# Substitutions at the interface between a nanobody and a plasmid stabilization protein

The target is a plasmid stabilization system protein from Euryarchaeota: MTWEIILTPGAERDLKNLPKADGKRIVDELTGLANEPYPRSCVKKLKGHKSMPLYSYRVGQYRIIMTIEDNVMVLFIIEIGGRGKIYRKY

The starting binder is a nanobody (VHH): QLQLVESGGGLVQAGGSMRLSCAASGSISGYFMGWHRQAPGKQRELVAAIIVEYTKYDDSVKGRFTISRDNTKNTVYLQMNSLKVEDTAVYYCARGGARNGEWHYWGQGTQVTVSS

Co-folded model of the target and the binder:
């Protein structure tokens, strides 16, 4: 029923470097996403990542990059950043 | 496989304080960690949760209990102050999940008994 959220060390650092209000909102939004029965319907698939599909979730000015592991019901958070940085990288 | 071991429980007088520890056999960094409790005849309930620096508390314990973590020791703590008889329960450490009952790894529990 509920998906597990796991942050990579990089994503954890990203979150710590944000203003507290922004980080709190991102955590709340990810918690909500994890409670969706089908999180895939709430995120955008990023093109060009055939061997390891990546997804993007928007929270205000931020983008959260993740993988979705259906067989173990895990949302694996790879990176959190502003839309400019994320656009340039992904 | 992750193992969680709670310690620090025991008997304490109402108004007293107690600190629970939860030692994990692996990394807790980047995961939701939480404390739950189950009083006799009641359902297990979330007491407090933490991910990174962000915490969440049940209303009945706000201002009295504090959850914290030390990632270098793979340990989660619950500082319990101003204890009440109603806080008497078995306290469980857990990892995973965003809601009560959806946590994936559980410790064996430690008994906390608050006497008047």
């Amino acid at each position: 029923m509920t998906w597990e959220i796991i942050l990579t060390p990089g994503a954890e650092r990203d979150l710590k470097n944000l203003p507290k209000a922004d980080g709190k909102r991102i955590v709340d939004e990810l918690t909500g996403l994890a409670n969706e029965p089908y999180p895939r319907s709430c995120v955008k698939k990023l093109k060009g990542h055939k061997s390891m599909p990546l997804y993007s979730y928007r929270v205000g000015q931020y983008r959260i990059i993740m993988t979705i592991e259906d067989n173990v019901m895990v949302l694996f958070i790879i990176e959190i950043g502003g839309r400019g940085k994320i656009y340039r990288k992904y | 496989q992750l193992q969680l071991v709670e310690s620090g429980g025991g008997l304490v007088q109402a108004g007293g304080s107690m600190r629970l520890s939860c030692a994990a056999s692996g990394s807790i960094s980047g995961y939701f960690m939480g404390w739950h409790r189950q009083a006799p005849g009641k359902q297990r309930e979330l007491v407090a949760a933490i991910i990174v620096e962000y915490t969440k508390y049940d209303d009945s314990v706000k201002g009295r209990f504090t959850i914290s973590r030390d990632n270098t020791k793979n340990t989660v703590y619950l500082q319990m102050n101003s204890l009440k008889v109603e806080d008497t329960a078995v306290y469980y450490c857990a990892r995973g999940g965003a809601r009560n009952g959806e946590w994936h790894y559980w410790g064996q529990g430690t008994q906390v008994t608050v006497s008047s």

The site comprises the target's N-terminal loop, a strand from E4 to L7, and a helical surface that includes E12, L15, K20, V27 and T31. The binder's CDR1 lies along the strand, CDR2 meets the helical surface, and CDR3 reaches target E4, T31 and N35.

Every structure and binding effect here comes from a computational model's assessment of the interface, not from measurement. Numbering is sequential along each chain rather than by an antibody scheme, and residues belong to the binder unless marked as the target's. Each design is made from and compared with the baseline, the best design so far.

## CDR1, CDR2 and their neighbors

F32->P in CDR1 is predicted to weaken binding. F32 rests against target I5, whereas the variant cannot be placed reliably. Proline removes the aromatic ring and constrains the backbone, and either effect could be responsible.

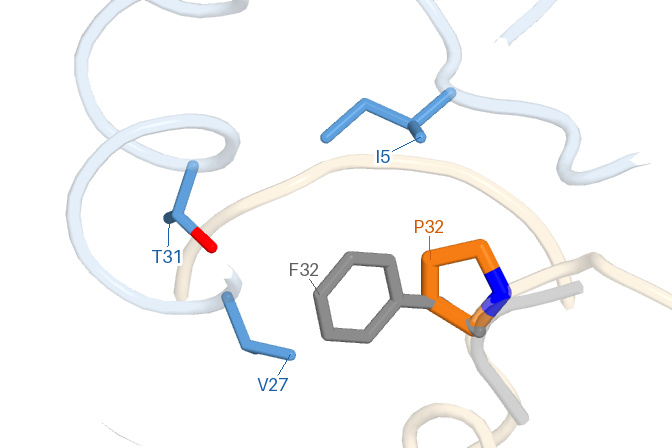
F32->P near target I5, V27 and T31, with the old side chain in gray, the new one in orange and target residues in blue. Each close-up shows one of several predicted models, with close polar atoms joined by dashes; the text follows the consensus of the predictions, so the two can differ.

With G30->M + I51->Y + V52->S, predicted affinity decreases sharply. In the baseline, G30 forms a backbone-to-backbone hydrogen bond with target L7, I51 touches target V27, and V52 lies against target E12 and K16. The variant has no dependable pose. Crowding is plausible, but the substitutions cannot be judged separately.

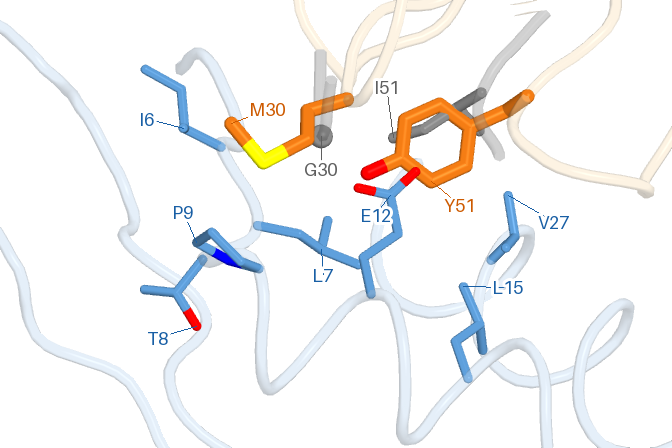
G30->M + I51->Y beside target L7, E12, L15 and V27.

G30->V + R99->L + E102->Y is computed to be strongly unfavorable. Besides G30, it alters CDR3, where R99 meets target N35 and E102 grazes target M1 and T2. The new contacts are unresolved, although replacement of the glycine is shared with the previous design.

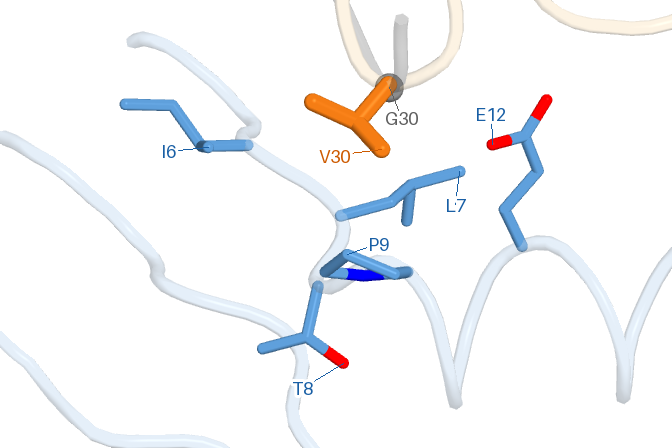
G30->V beside target I6, L7 and E12.

The design G30->E + Y54->R + A98->L is predicted to bind far more weakly. Y54 normally sits among target L15, G23, K24 and V27, and A98 touches target T31. No clear binding mode emerges. A charged arginine may suit the largely nonpolar site of Y54 poorly, but its effect is not isolated.

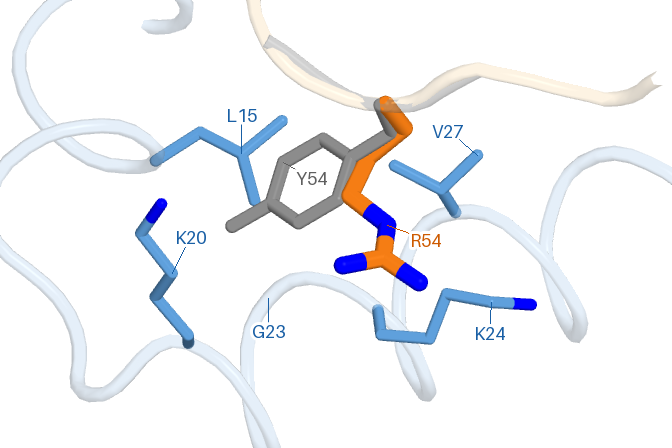
Y54->R among target L15, G23, K24 and V27, with the variant laid onto the baseline pose.

Y54->W alone decreases predicted affinity. Tryptophan is still aromatic, yet the tyrosine's fit between target L15 and V27 gives way to an uncertain pose. The site may be too small for a double ring.

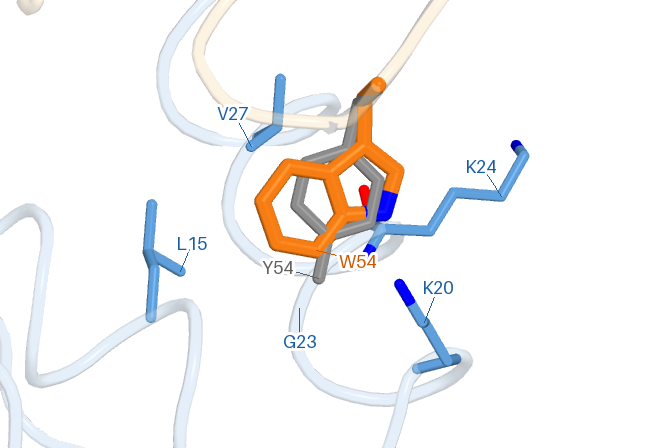
Y54->W among target L15, G23, K24 and V27.

G30->F is predicted to weaken binding greatly. The variant has no settled orientation in which to assess the bond to target L7. Backbone pairing brings the chains close together, so this position probably depends on glycine's lack of a side chain or on its conformational freedom.

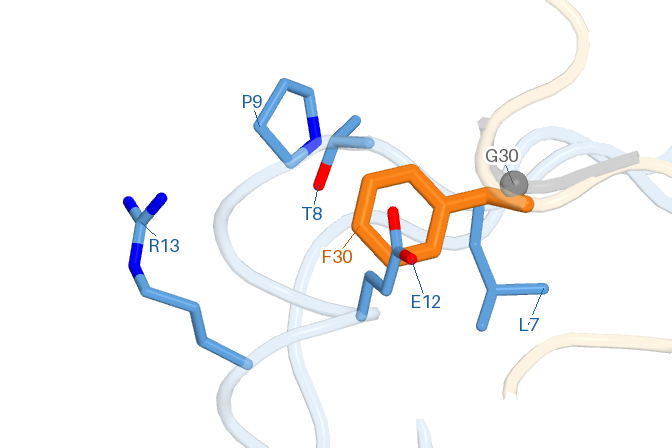
G30->F near target L7, P9 and E12, with the variant laid onto the baseline pose.

## The target strand and the acidic residues E4 and E12

S29->K in CDR1 is computed to be unfavorable. Serine hydrogen-bonds to target E12, and although lysine could in principle pair with that carboxylate, the model finds no reliable arrangement.

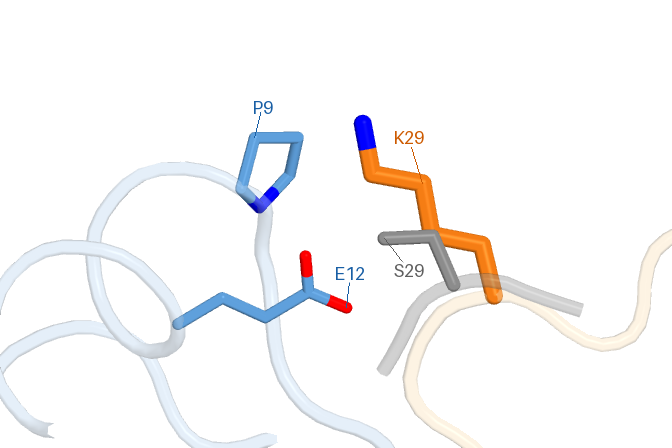
S29->K beside target P9 and E12.

Predicted affinity also decreases with S29->R. Again, no definite contact replaces the hydrogen bond to target E12. Together these designs suggest that a short donor fits here better than a long side chain of complementary charge.

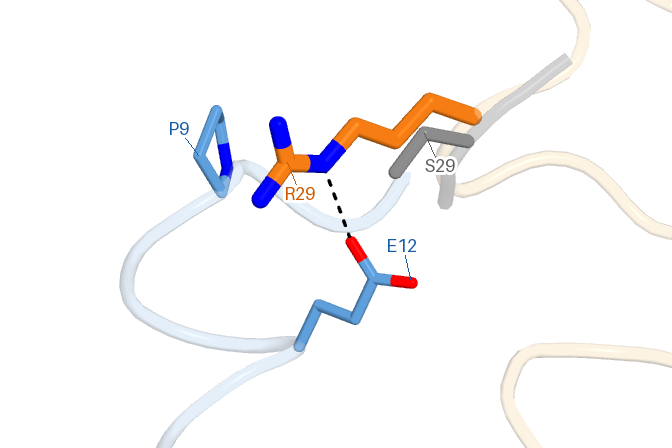
S29->R beside target P9 and E12.

R95->N in CDR3 is predicted to weaken binding. R95 forms a salt bridge with target E4, while the placement of the variant is uncertain. The shorter, neutral asparagine cannot make that bridge, though it might also support the loop less well.

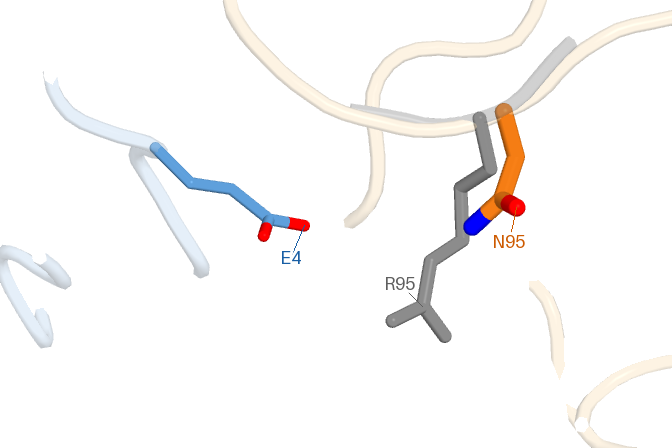
R95->N near target E4.

The neighboring substitution G96->K is computed to be unfavorable. G96 only brushes target E4, and lysine yields no trustworthy pose despite the nearby negative charge. The loop may need a small or flexible residue here.

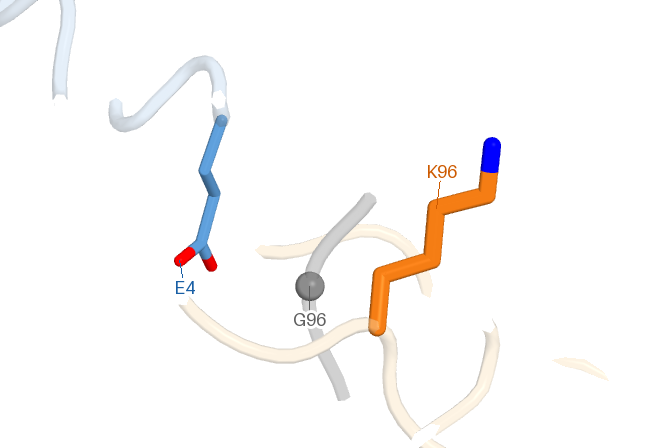
G96->K near target E4.

With G30->E alone, predicted affinity decreases steeply. The pairing with target L7 gives way to an ill-defined complex. Repulsion from target E12 may contribute, but neutral phenylalanine fares similarly, so losing glycine is the likelier cause.

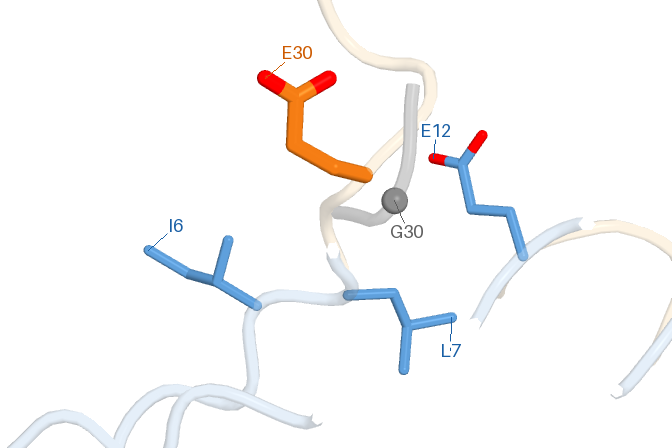
G30->E beside target I6, L7 and E12.

S29->Y + Y31->M + E53->Y is predicted to bind more weakly. It replaces the serine bonded to target E12, the ring lying on target I6, and the glutamate that forms a salt bridge with target K20. Without a reliable pose or separate variants, the cost cannot be apportioned.

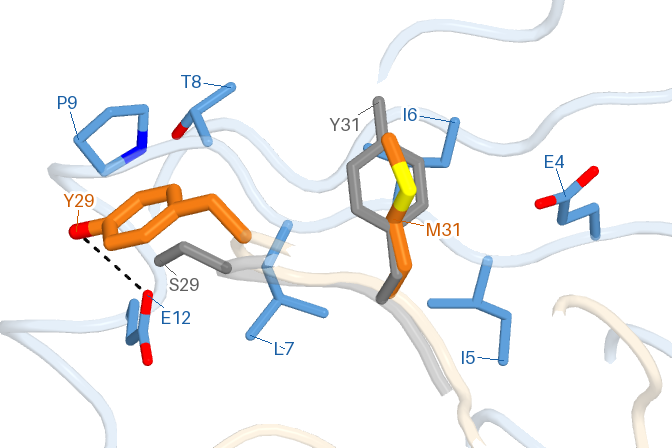
S29->Y + Y31->M near target I6, P9 and E12.

## The helical surface and the surrounding binder loops

E53->D in CDR2 is predicted to strengthen binding, and this design becomes the baseline. Aspartate keeps the negative charge on a shorter side chain, and the salt bridge with target K20 becomes a glancing contact with target K16 and K20. These contacts do not explain the gain.

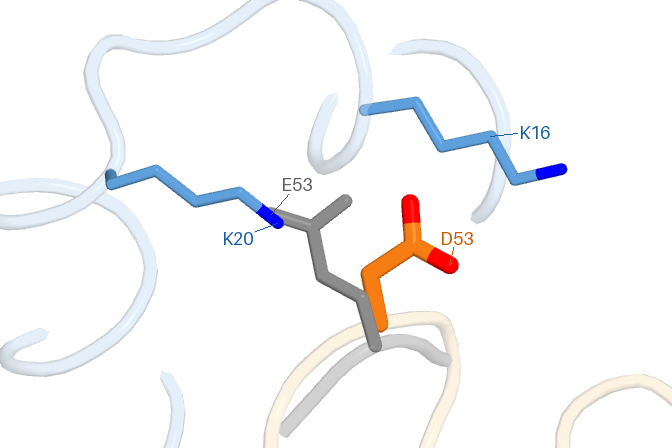
E53->D near target K16 and K20.

W103->F in CDR3 is computed to be favorable and is carried forward with D53. Neither ring makes a persistent contact with the target, so any effect is presumably indirect, perhaps through the shape of the loop.

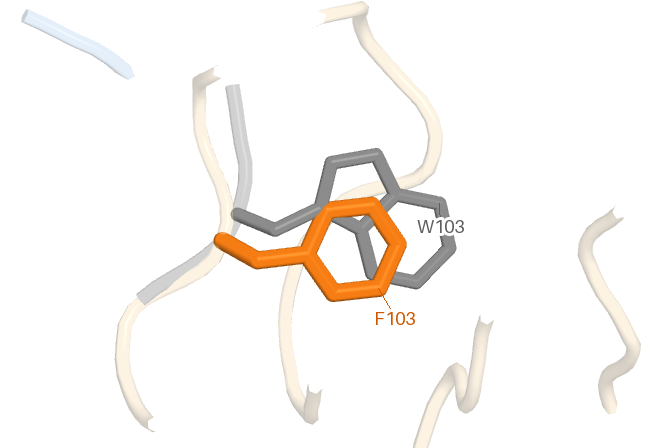
W103->F, with no target residue close enough to be drawn.

Y54->T is predicted to weaken binding severely. In the current baseline, Y54 nestles among target L15, G23, K24 and V27 and hydrogen-bonds to the backbone of target L15. The threonine variant lacks a well-defined pose, probably because its short side chain cannot fill the space of the ring.

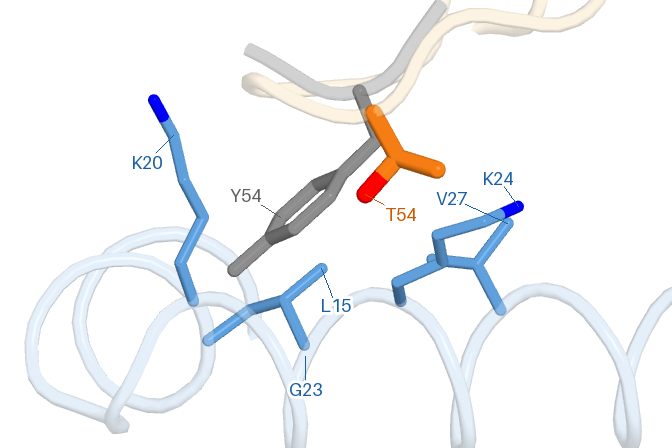
Y54->T among target L15, G23, K24 and V27.

For S29->D + G30->A + F32->H, predicted affinity decreases greatly. In the baseline, S29 and the G30 backbone hydrogen-bond to target E12, G30 pairs with target L7, and F32 covers target I5 and V27. The variant cannot be positioned with confidence. Charge repulsion, an added methyl group and a more polar ring could each contribute.

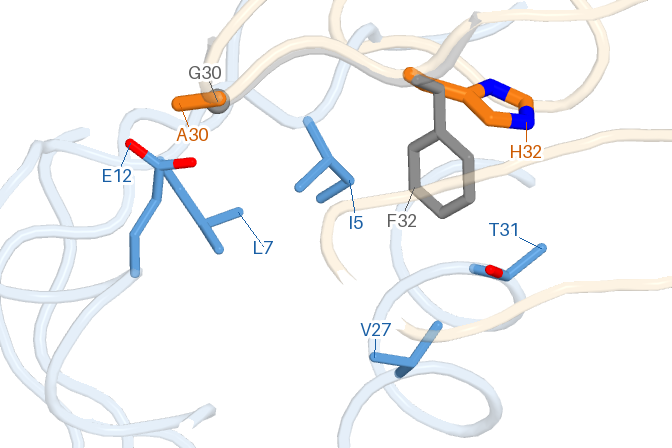
G30->A + F32->H near target I5, L7, E12 and V27, with the variant laid onto the baseline pose.

R99->L leaves predicted affinity essentially unchanged and is not retained. Arginine only skims target T2 and N35, whereas leucine settles against target V27. Meanwhile R95 loses its salt bridge with target E4, so the gain and the loss may offset each other.

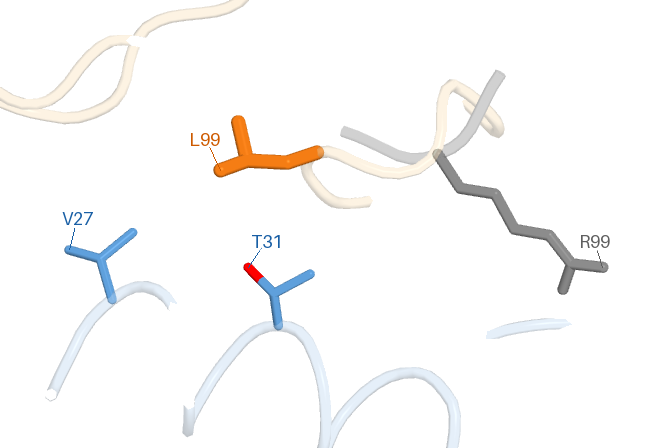
R99->L near target V27 and T31, with the baseline binder laid onto the new pose.

Y31->K + I51->V + R95->K is computed to be highly unfavorable. K31 still lies on target I6 and K95 still pairs with target E4, while V51 keeps target V27 but loses the isoleucine's contact with target L7. Elsewhere, V52 gains target L15 and H104 no longer rests against target E4. Thinner packing along the strand may matter, but such modest shifts do not fully explain so large an effect.

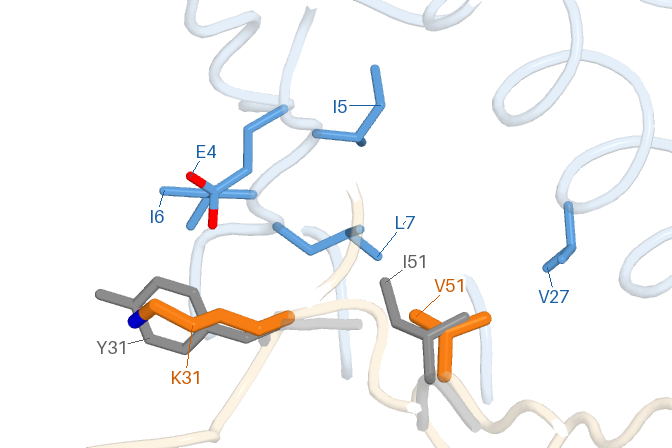
I51->V + Y31->K near target I6, L7 and V27.

Y54->F + R99->F + F103->Y is predicted to bind more tightly and becomes the baseline. F54 gives up the hydrogen bond to target L15 but keeps the ring's packing, F99 reaches target V27, and Y103 makes no lasting target contact. Framework R69 gains a salt bridge with target E12, G97 gains a backbone-to-backbone hydrogen bond with target I5, and the bridge from R95 to target E4 disappears. Better nonpolar coverage and added backbone pairing may explain the result, but no single substitution can be credited.

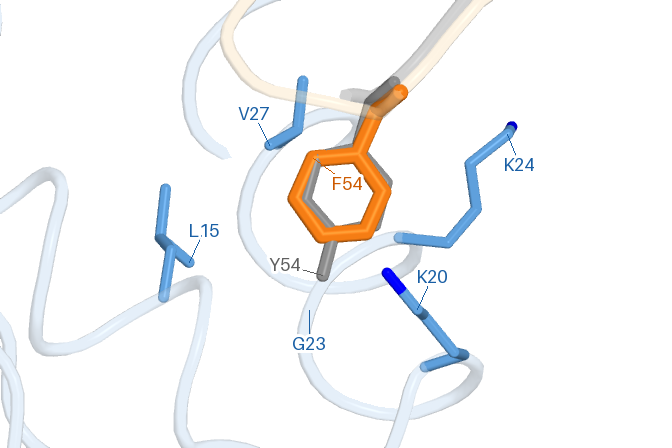
Y54->F among target L15, G23, K24 and V27.

## The interface as a whole

The best design carries E53->D + Y54->F + R99->F + W103->Y and is predicted to bind far more tightly than the starting nanobody. Its interface is modelled with confidence. In it, D53 forms a salt bridge with target K20, and E102 hydrogen-bonds to the backbone of target M1 and T2.

Its sequence is: QLQLVESGGGLVQAGGSMRLSCAASGSISGYFMGWHRQAPGKQRELVAAIIVDFTKYDDSVKGRFTISRDNTKNTVYLQMNSLKVEDTAVYYCARGGAFNGEYHYWGQGTQVTVSS

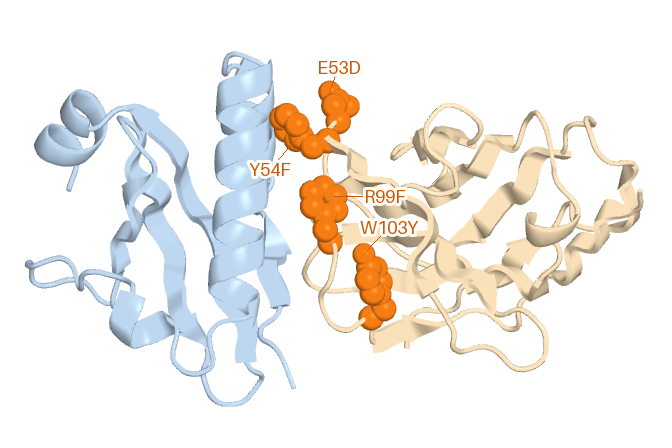
The final complex, with the target in pale blue, the binder in pale orange and side chains that differ from the start as orange spheres.

Along the target strand, the predictions favor close backbone pairing, with G30 opposite target L7 and, in the best design, G97 opposite target I5. They also favor a small hydrogen-bonding serine at position 29 beside target E12. Y31, F32 and I51 are best retained over target I5, I6, L7 and V27, although the evidence for Y31 and I51 comes only from combined substitutions.

On the helical surface, the predictions favor a single six-membered aromatic ring at position 54 and a short acidic side chain at position 53 near target K20. A hydrophobic residue at position 99 is accommodated against target V27, and position 103, away from steady contact, does better with a ring smaller than tryptophan's.

They disfavor every tested replacement of G30, tryptophan or threonine at position 54, proline at 32 and asparagine at 95. They also disfavor long basic side chains at positions 29 and 96, even though acidic target residues lie nearby.